The surface this nanobody came to cover, on a YhcH/YjgK/YiaL family protein from Edwardsiella, was made of strands, the loops around them and a helical pair of glutamates. The structures and binding effects described here, however plausible, were all computed and never measured.

The target sequence was: MILGHLDDLTQRGDLPNPIRRALQRALEAGAAHLENGTHPIDGEQLYMNVMTLTPLGAEEKLGEIHRDYLDIQLVLQGEERIDFAMAGQARECQPYQQEGDYQLCAAMMQPQRLIMTPGMFAVFLPGEPHKPGCISRTSDPIRKVVVKLHRDCLKEEK

The starting nanobody was: QWQLVESGGGLVQAGGSLRLSCTASGFDFSYYIMGWYRQTAGNEREWVAFITLRGRTFYADSVKGRFTISRDNAKNTVYLQMNSLKPEDTAVYYCATSRHHSLDHVDVADYWGQGTPVTVSS

Predicted structure:
């Protein structure tokens, strides 16, 4: 898991170049201004989901794990709580769903909590359990973008 | 293979009631938020209600107090009890869920049943 802010995007030495470029390409494609829905950027290797969501209490939601894609979760408006844990810490998991590249889990051992505000982004690698869309302070709507980058893109450069 | 099959639609006089059912197969229904949408001719689908994994319910303002969503996880079925029906409730009613991130937010539903028509005569 990598936590950052758009203000630091170009200057961070610890952000892998494929991930930096994926987020930059999403912003250049108009992520902040596109309508809700799925927007391809580079075939099936890179796409983004633009959404406005009403957060729910953390007990109303399940955690999720991906196998083929990593998430770059960017908050544009509002405040979002995301619970997460280390790889291998998910519990009570359902079978993997290949069509959507996800596995739902009812529990996480030693969960950690992020409070996401506008301009913040969080990167969840394949195998890292996370539970986005949770209430932080209010149930006010959140506008966010989830950039999906195929894991094979990490192998091709650093 | 996922399926959502709605039933219980029909013709009813204003002030009457109908109960819609939606039966799911091909996935474990108990892990998904379920919703009802409706669509009138020439318009976009409109959110009606949804119910969470733990049974918490949410309603559009236009149906609050008249409609009740419920679920029976043992039967993989979600229901919409529609009371005090009005002519403006005339629509095709759809059961829905999301395959990608659960229905965290009802306007991101991406999986739909075939729909069941409801006509409310005046």
């Amino acid at each position: 898991m990598i936590l950052g802010h758009l203000d630091d995007l170009t200057q961070r030495g610890d952000l892998p170049n494929p991930i930096r470029r994926a987020l930059q390409r999403a912003l250049e494609a108009g992520a902040a201004h596109l309508e809700n829905g799925t927007h391809p950027i580079d075939g099936e290797q890179l796409y983004m989901n633009v959404m406005t969501l009403t957060p729910l209490g953390a007990e109303e939601k399940l955690g999720e794990i991906h196998r083929d894609y990593l998430d770059i979760q960017l908050v544009l408006q509002g405040e979002e709580r995301i619970d997460f844990a280390m790889a291998g810490q998910a519990r009570e998991c359902q079978p993997y769903q290949q069509e959507g590249d996800y596995q739902l889990c009812a529990a996480m051992m030693q969960p950690q909590r992020l409070i996401m505000t506008p301009g913040m982004f969080a990167v969840f690698l394949p195998g890292e359990p996370h539970k986005p869309g949770c209430i932080s302070r209010t149930s006010d709507p959140i506008r966010k973008v989830v950039v999906k980058l195929h894991r094979d893109c990490l192998k091709e450069e650093k | 293979q996922w399926q959502l099959v709605e039933s219980g639609g029909g013709l009813v006089q204003a002030g009457g009631s109908l109960r819609l059912s939606c039966t799911a197969s091909g996935f474990d229904f108990s892990y998904y938020i379920m919703g009802w949408y409706r669509q009138t001719a020439g318009n976009e689908r409109e959110w009606v209600a949804f119910i969470t994994l733990r049974g918490r319910t949410f309603y559009a303002d236009s149906v609050k107090g008249r409609f009740t969503i419920s679920r029976d996880n043992a039967k993989n079925t979600v229901y919409l009890q529609m009371n005090s029906l009005k002519p403006e409730d005339t629509a095709v009613y759809y059961c829905a869920t999301s395959r990608h991130h659960s229905l965290d937010h009802v306007d991101v539903a991406d999986y739909w049943g075939q729909g069941t028509p409801v006509t409310v005569s005046s």

The first round put H105Y into CDR3. The starting design had no reliable placement on the target, so the histidine had no assignable partners. Once H105Y was in the sequence, predicted affinity was essentially unchanged. The tyrosine found no lasting contact, and the start remained the parent.

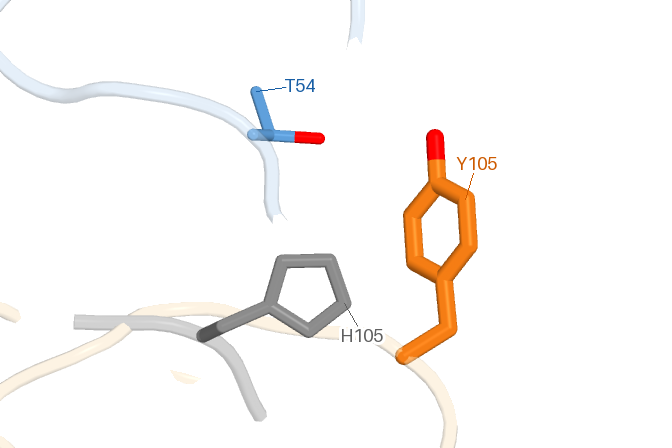
H105Y near target T54, with the old binder laid onto the new pose; the old side chain is gray, the new one orange and target residues blue. Each close-up shows one of several predicted models, with close polar atoms joined by dashes; a bond that most other predictions lack is treated as absent in the text.

Next came H100L, at another CDR3 histidine whose contacts were undefined. The predicted change in binding was an increase, and this became the parent. The nanobody now had a credible pose, with the leucine just grazing target M51. A nonpolar side chain may have helped the loop settle, although so light a contact hardly explained the gain.

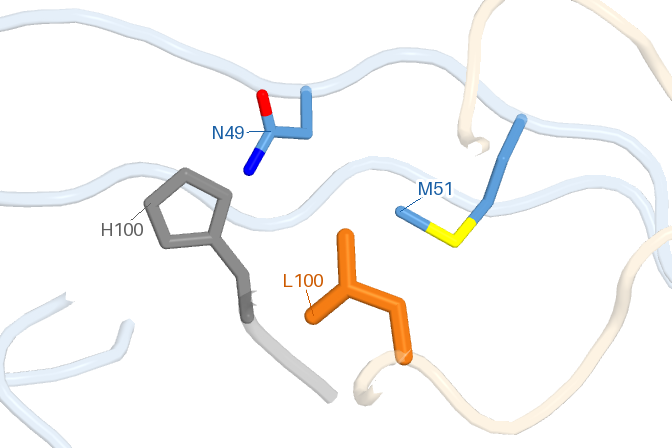
H100L beside target N49 and M51, with the old binder laid onto the new pose.

D107S shortened a CDR3 aspartate that lay against target N36. Under D107S, modelled binding was worse, and the parent was kept. The variant could not be placed with confidence. Possibly the aspartate was steadying the loop in this particular parent.

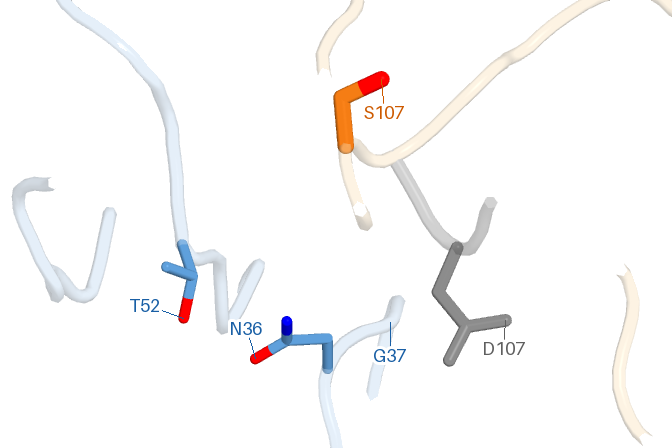
D107S laid onto the parent's pose, with target N36, G37 and T52.

R99L replaced the CDR3 arginine that rested on target Y102. With the leucine in place, predicted affinity was lower, and no dependable pose remained. Leucine has neither the reach nor the charge of arginine, and either could have mattered near the target's acidic E64.

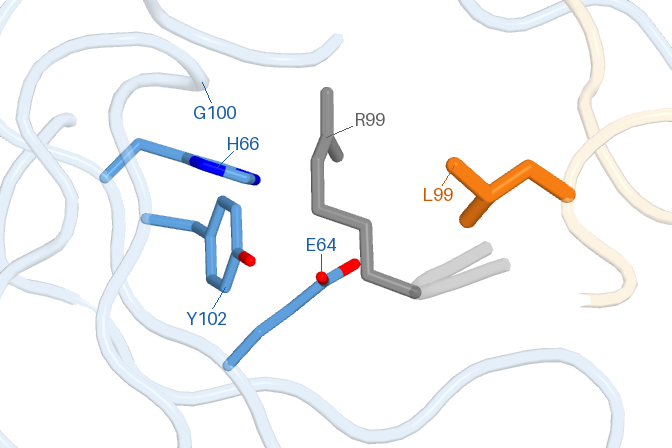
R99L laid onto the parent's pose, with target E64, H66 and Y102.

D107E+V108I+Y111I changed three CDR3 residues: the first leaned on target N36, while the others only brushed target M51 and E99, respectively. The computed effect on binding was a decrease. The pose became uncertain, no single substitution could be blamed, and all three were dropped.

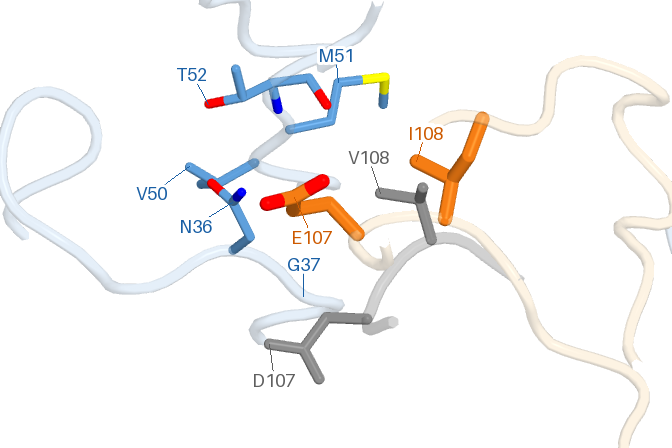
D107E and V108I laid onto the parent's pose, near target N36, M51 and T52.

F58Y added a hydroxyl to a CDR2 ring that sat against target L56. Under F58Y, binding was predicted to be worse, and the phenylalanine stayed. With no trustworthy pose to inspect, I could only guess that the longer, more polar ring fitted poorly beside the leucine.

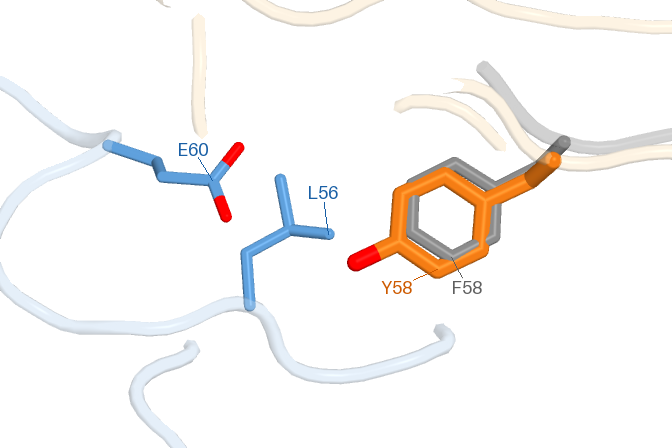
F58Y with target L56 and E60.

L53I+G55D+R56T reworked CDR2. Binder L53 lay along target E60, K61 and L62, G55 had no regular partner, and R56 only skimmed target E60. Once these were in, predicted affinity was far higher, and the variant became the parent. I53 kept the same neighbours, D55 made no stable contact, and T56 hydrogen-bonded to target E60. Binder R99 also came to rest on target L104. A short hydroxyl side chain may have met the glutamate more precisely than a flexible arginine, but the three substitutions were not separated here.

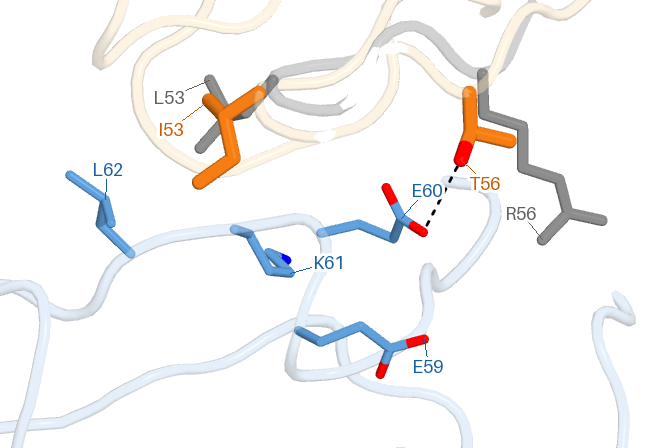
L53I and R56T with target E59, E60, K61 and L62.

D104L+D107R+Y111F returned to CDR3, where D104 hydrogen-bonded to target T54, D107 did so to target N36, and Y111 had no consistent contact. The predicted result was a decrease in binding, so the set was discarded. None of the new side chains engaged the target, and the nanobody shifted. Binder R99 traded its salt bridge with target E64 for one with E99 and left target Y102 and L104. A new hydrogen bond from binder Y31 to target Q94 apparently did not compensate.

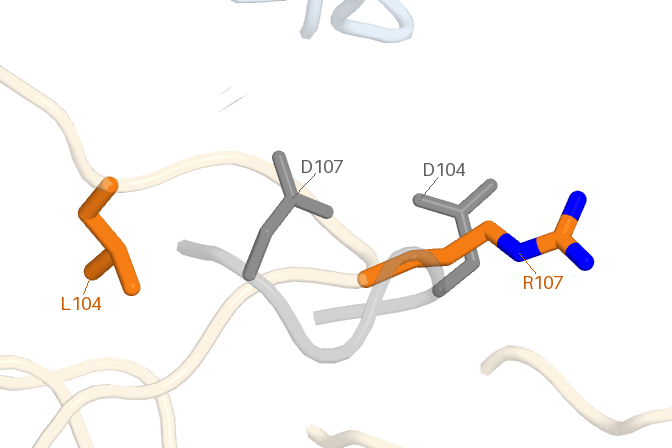
D107R and D104L, with the old binder laid onto the new pose and no target residue near enough to draw.

D104L was then tried alone, removing the carboxylate that bonded to target T54. Under this substitution, modelled binding was worse, and the aspartate was retained. The leucine found no partner, the pose moved, and binder R99 again switched from target E64 to E99, losing its packing although it gained a backbone hydrogen bond to target Y102. This suggested that D104 helped hold the whole loop in register.

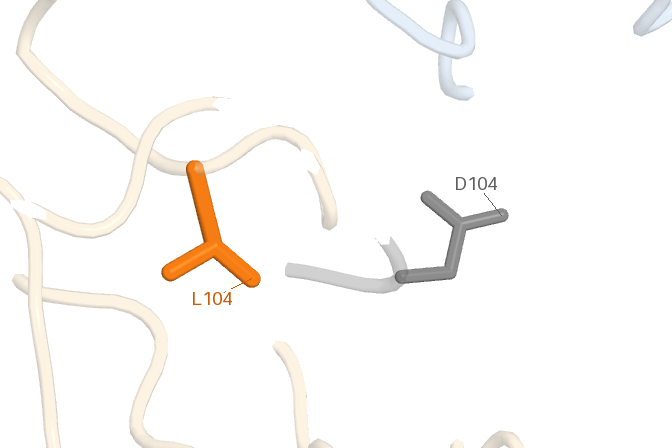
D104L, with the old binder laid onto the new pose and no target residue in drawing range.

R54H+H105L+V108W altered three packing residues: R54 against target E59 and E60, H105 against target T52 and L53, and V108 against target M51. With all three in the sequence, predicted affinity was far lower, and the parent stood. No convincing pose survived. Lost charge beside the glutamates, a lost imidazole or the bulk of tryptophan could each have contributed.

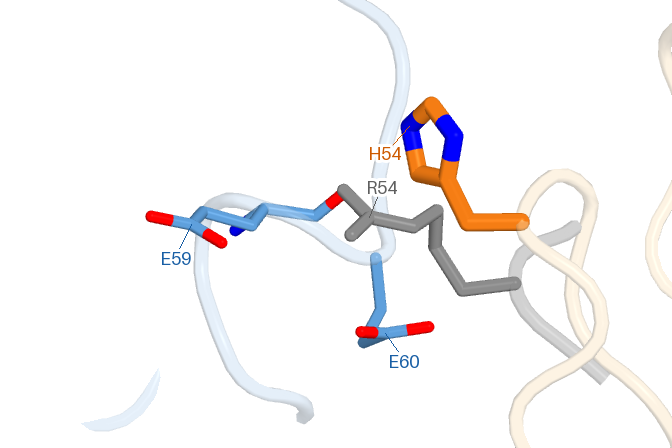
R54H with target E59 and E60.

F58N+D107S+A109V removed the ring on target L56 and the aspartate bonded to target N36, and enlarged an alanine with no settled contact. The computed change in binding was an increase, and all three were carried forward. Neither N58 nor V109 held on to the target, but S107 nestled against target N36 and M51 and hydrogen-bonded to the backbone of target T52. Binder H105 gained a hydrogen bond to target T54. Serine may have let CDR3 lie closer to the strand, but since D107S alone had hurt an earlier parent, any benefit probably depended on context.

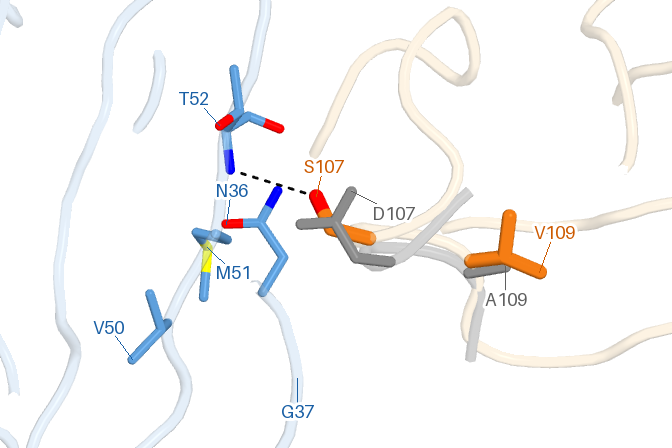
D107S and A109V with target N36, M51 and T52.

F29I changed a CDR1 residue that had no persistent contact with the target. Under F29I, predicted binding was better, giving a new parent. The isoleucine had no such contact either, so the interface offered no explanation; an effect on the shape of CDR1 was one possibility.

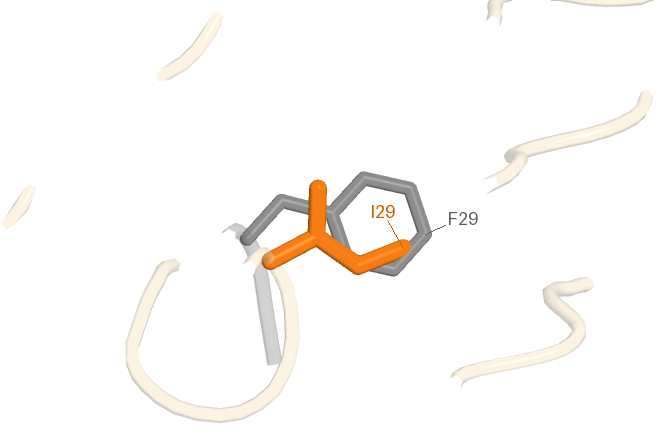
F29I, with no target residue close enough to draw.

I53L restored the original CDR2 leucine, where isoleucine lay against target E60, K61 and L62 and shared a main-chain hydrogen bond with E60. Once it was back, expected affinity was about the same, and I53 stayed. The leucine kept K61 and L62 but lost E60, while binder H101 gained a hydrogen bond to target K61. Either isomer seemed to serve, which hinted that the earlier CDR2 gain owed more to G55D or R56T.

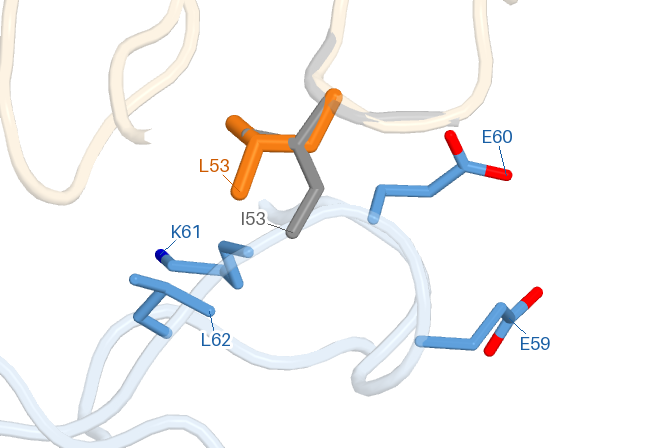
I53L with target E59, E60, K61 and L62.

I33R replaced a CDR1 isoleucine in glancing contact with target L56, E60 and K61. The predicted effect was a large decrease in binding, with no reliable pose, and it was rejected. Despite the nearby glutamate, there was probably too little room for a long, charged side chain, particularly beside a lysine.

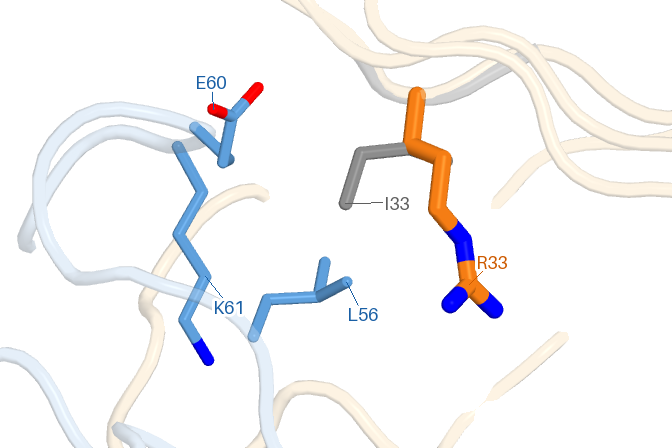
I33R laid onto the parent's pose, with target L56, E60 and K61.

R54K exchanged the CDR2 arginine lying on target E59 and E60 for another base. Under R54K, modelled binding was practically unaffected, and arginine was kept. The lysine touched only E60, so the contact with E59 appeared dispensable, at least with the charge preserved.

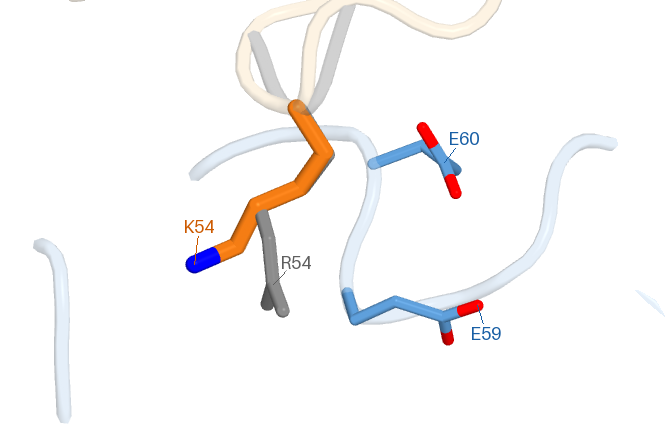
R54K with target E59 and E60.

Y31R+R54K+S102R combined that lysine with two new arginines. Binder Y31 had rested on target L62 and Q94, while S102 hydrogen-bonded to the backbone of target T54 and touched target L56. With these in the sequence, predicted affinity was far lower, and the variant, which had no secure placement, was dropped. Because R54K alone was tolerated, the arginines were the likelier cause, perhaps through lost aromatic packing or crowding against the target backbone.

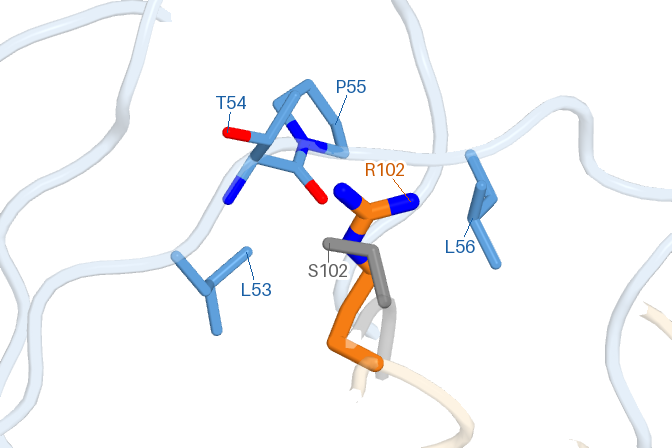
S102R with target L53, T54, P55 and L56.

The best design overall was the parent established by F29I. It carried F29I+L53I+G55D+R56T+F58N+H100L+D107S+A109V, had a confidently modelled interface and was predicted to bind far better than the start.

Its sequence was: QWQLVESGGGLVQAGGSLRLSCTASGFDISYYIMGWYRQTAGNEREWVAFITIRDTTNYADSVKGRFTISRDNAKNTVYLQMNSLKPEDTAVYYCATSRLHSLDHVSVVDYWGQGTPVTVSS

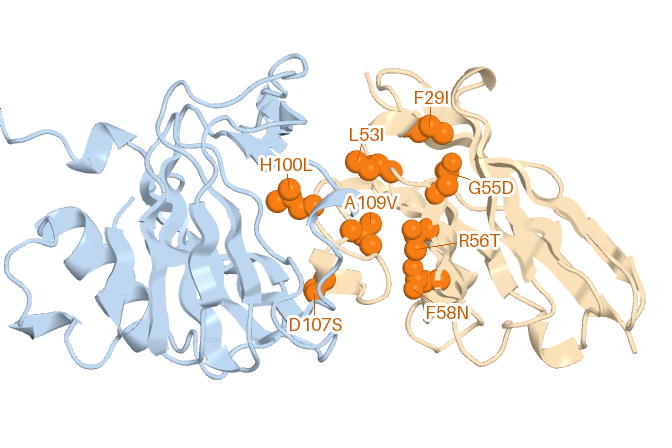
The whole final complex, with the target pale blue, the binder pale orange and side chains that differ from the start as orange spheres.

The predictions favored a binder whose CDR3 followed target residues 51 to 56 with compact polar side chains. Binder S102, D104 and H105 all hydrogen-bonded to target T54, and S107, in the right background, reached the backbone of target T52. The loop also wanted arginine at 99, bridging to target E64 and lying on Y102 and L104, and leucine at 100, which ended up against target E64 and P132.

CDR2 was best arranged around target E60, with binder threonines at 52 and 56 as hydrogen-bond partners, isoleucine or leucine at 53, and arginine or lysine at 54. In CDR1, Y31 covered target L62 and Q94, Y32 bonded to target Y102, and isoleucine was preferred to phenylalanine at 29. The models argued against leucine at binder 99 or 104, tyrosine at 58 and arginine at 33, and, less certainly because they were tested together, arginines at 31 and 102.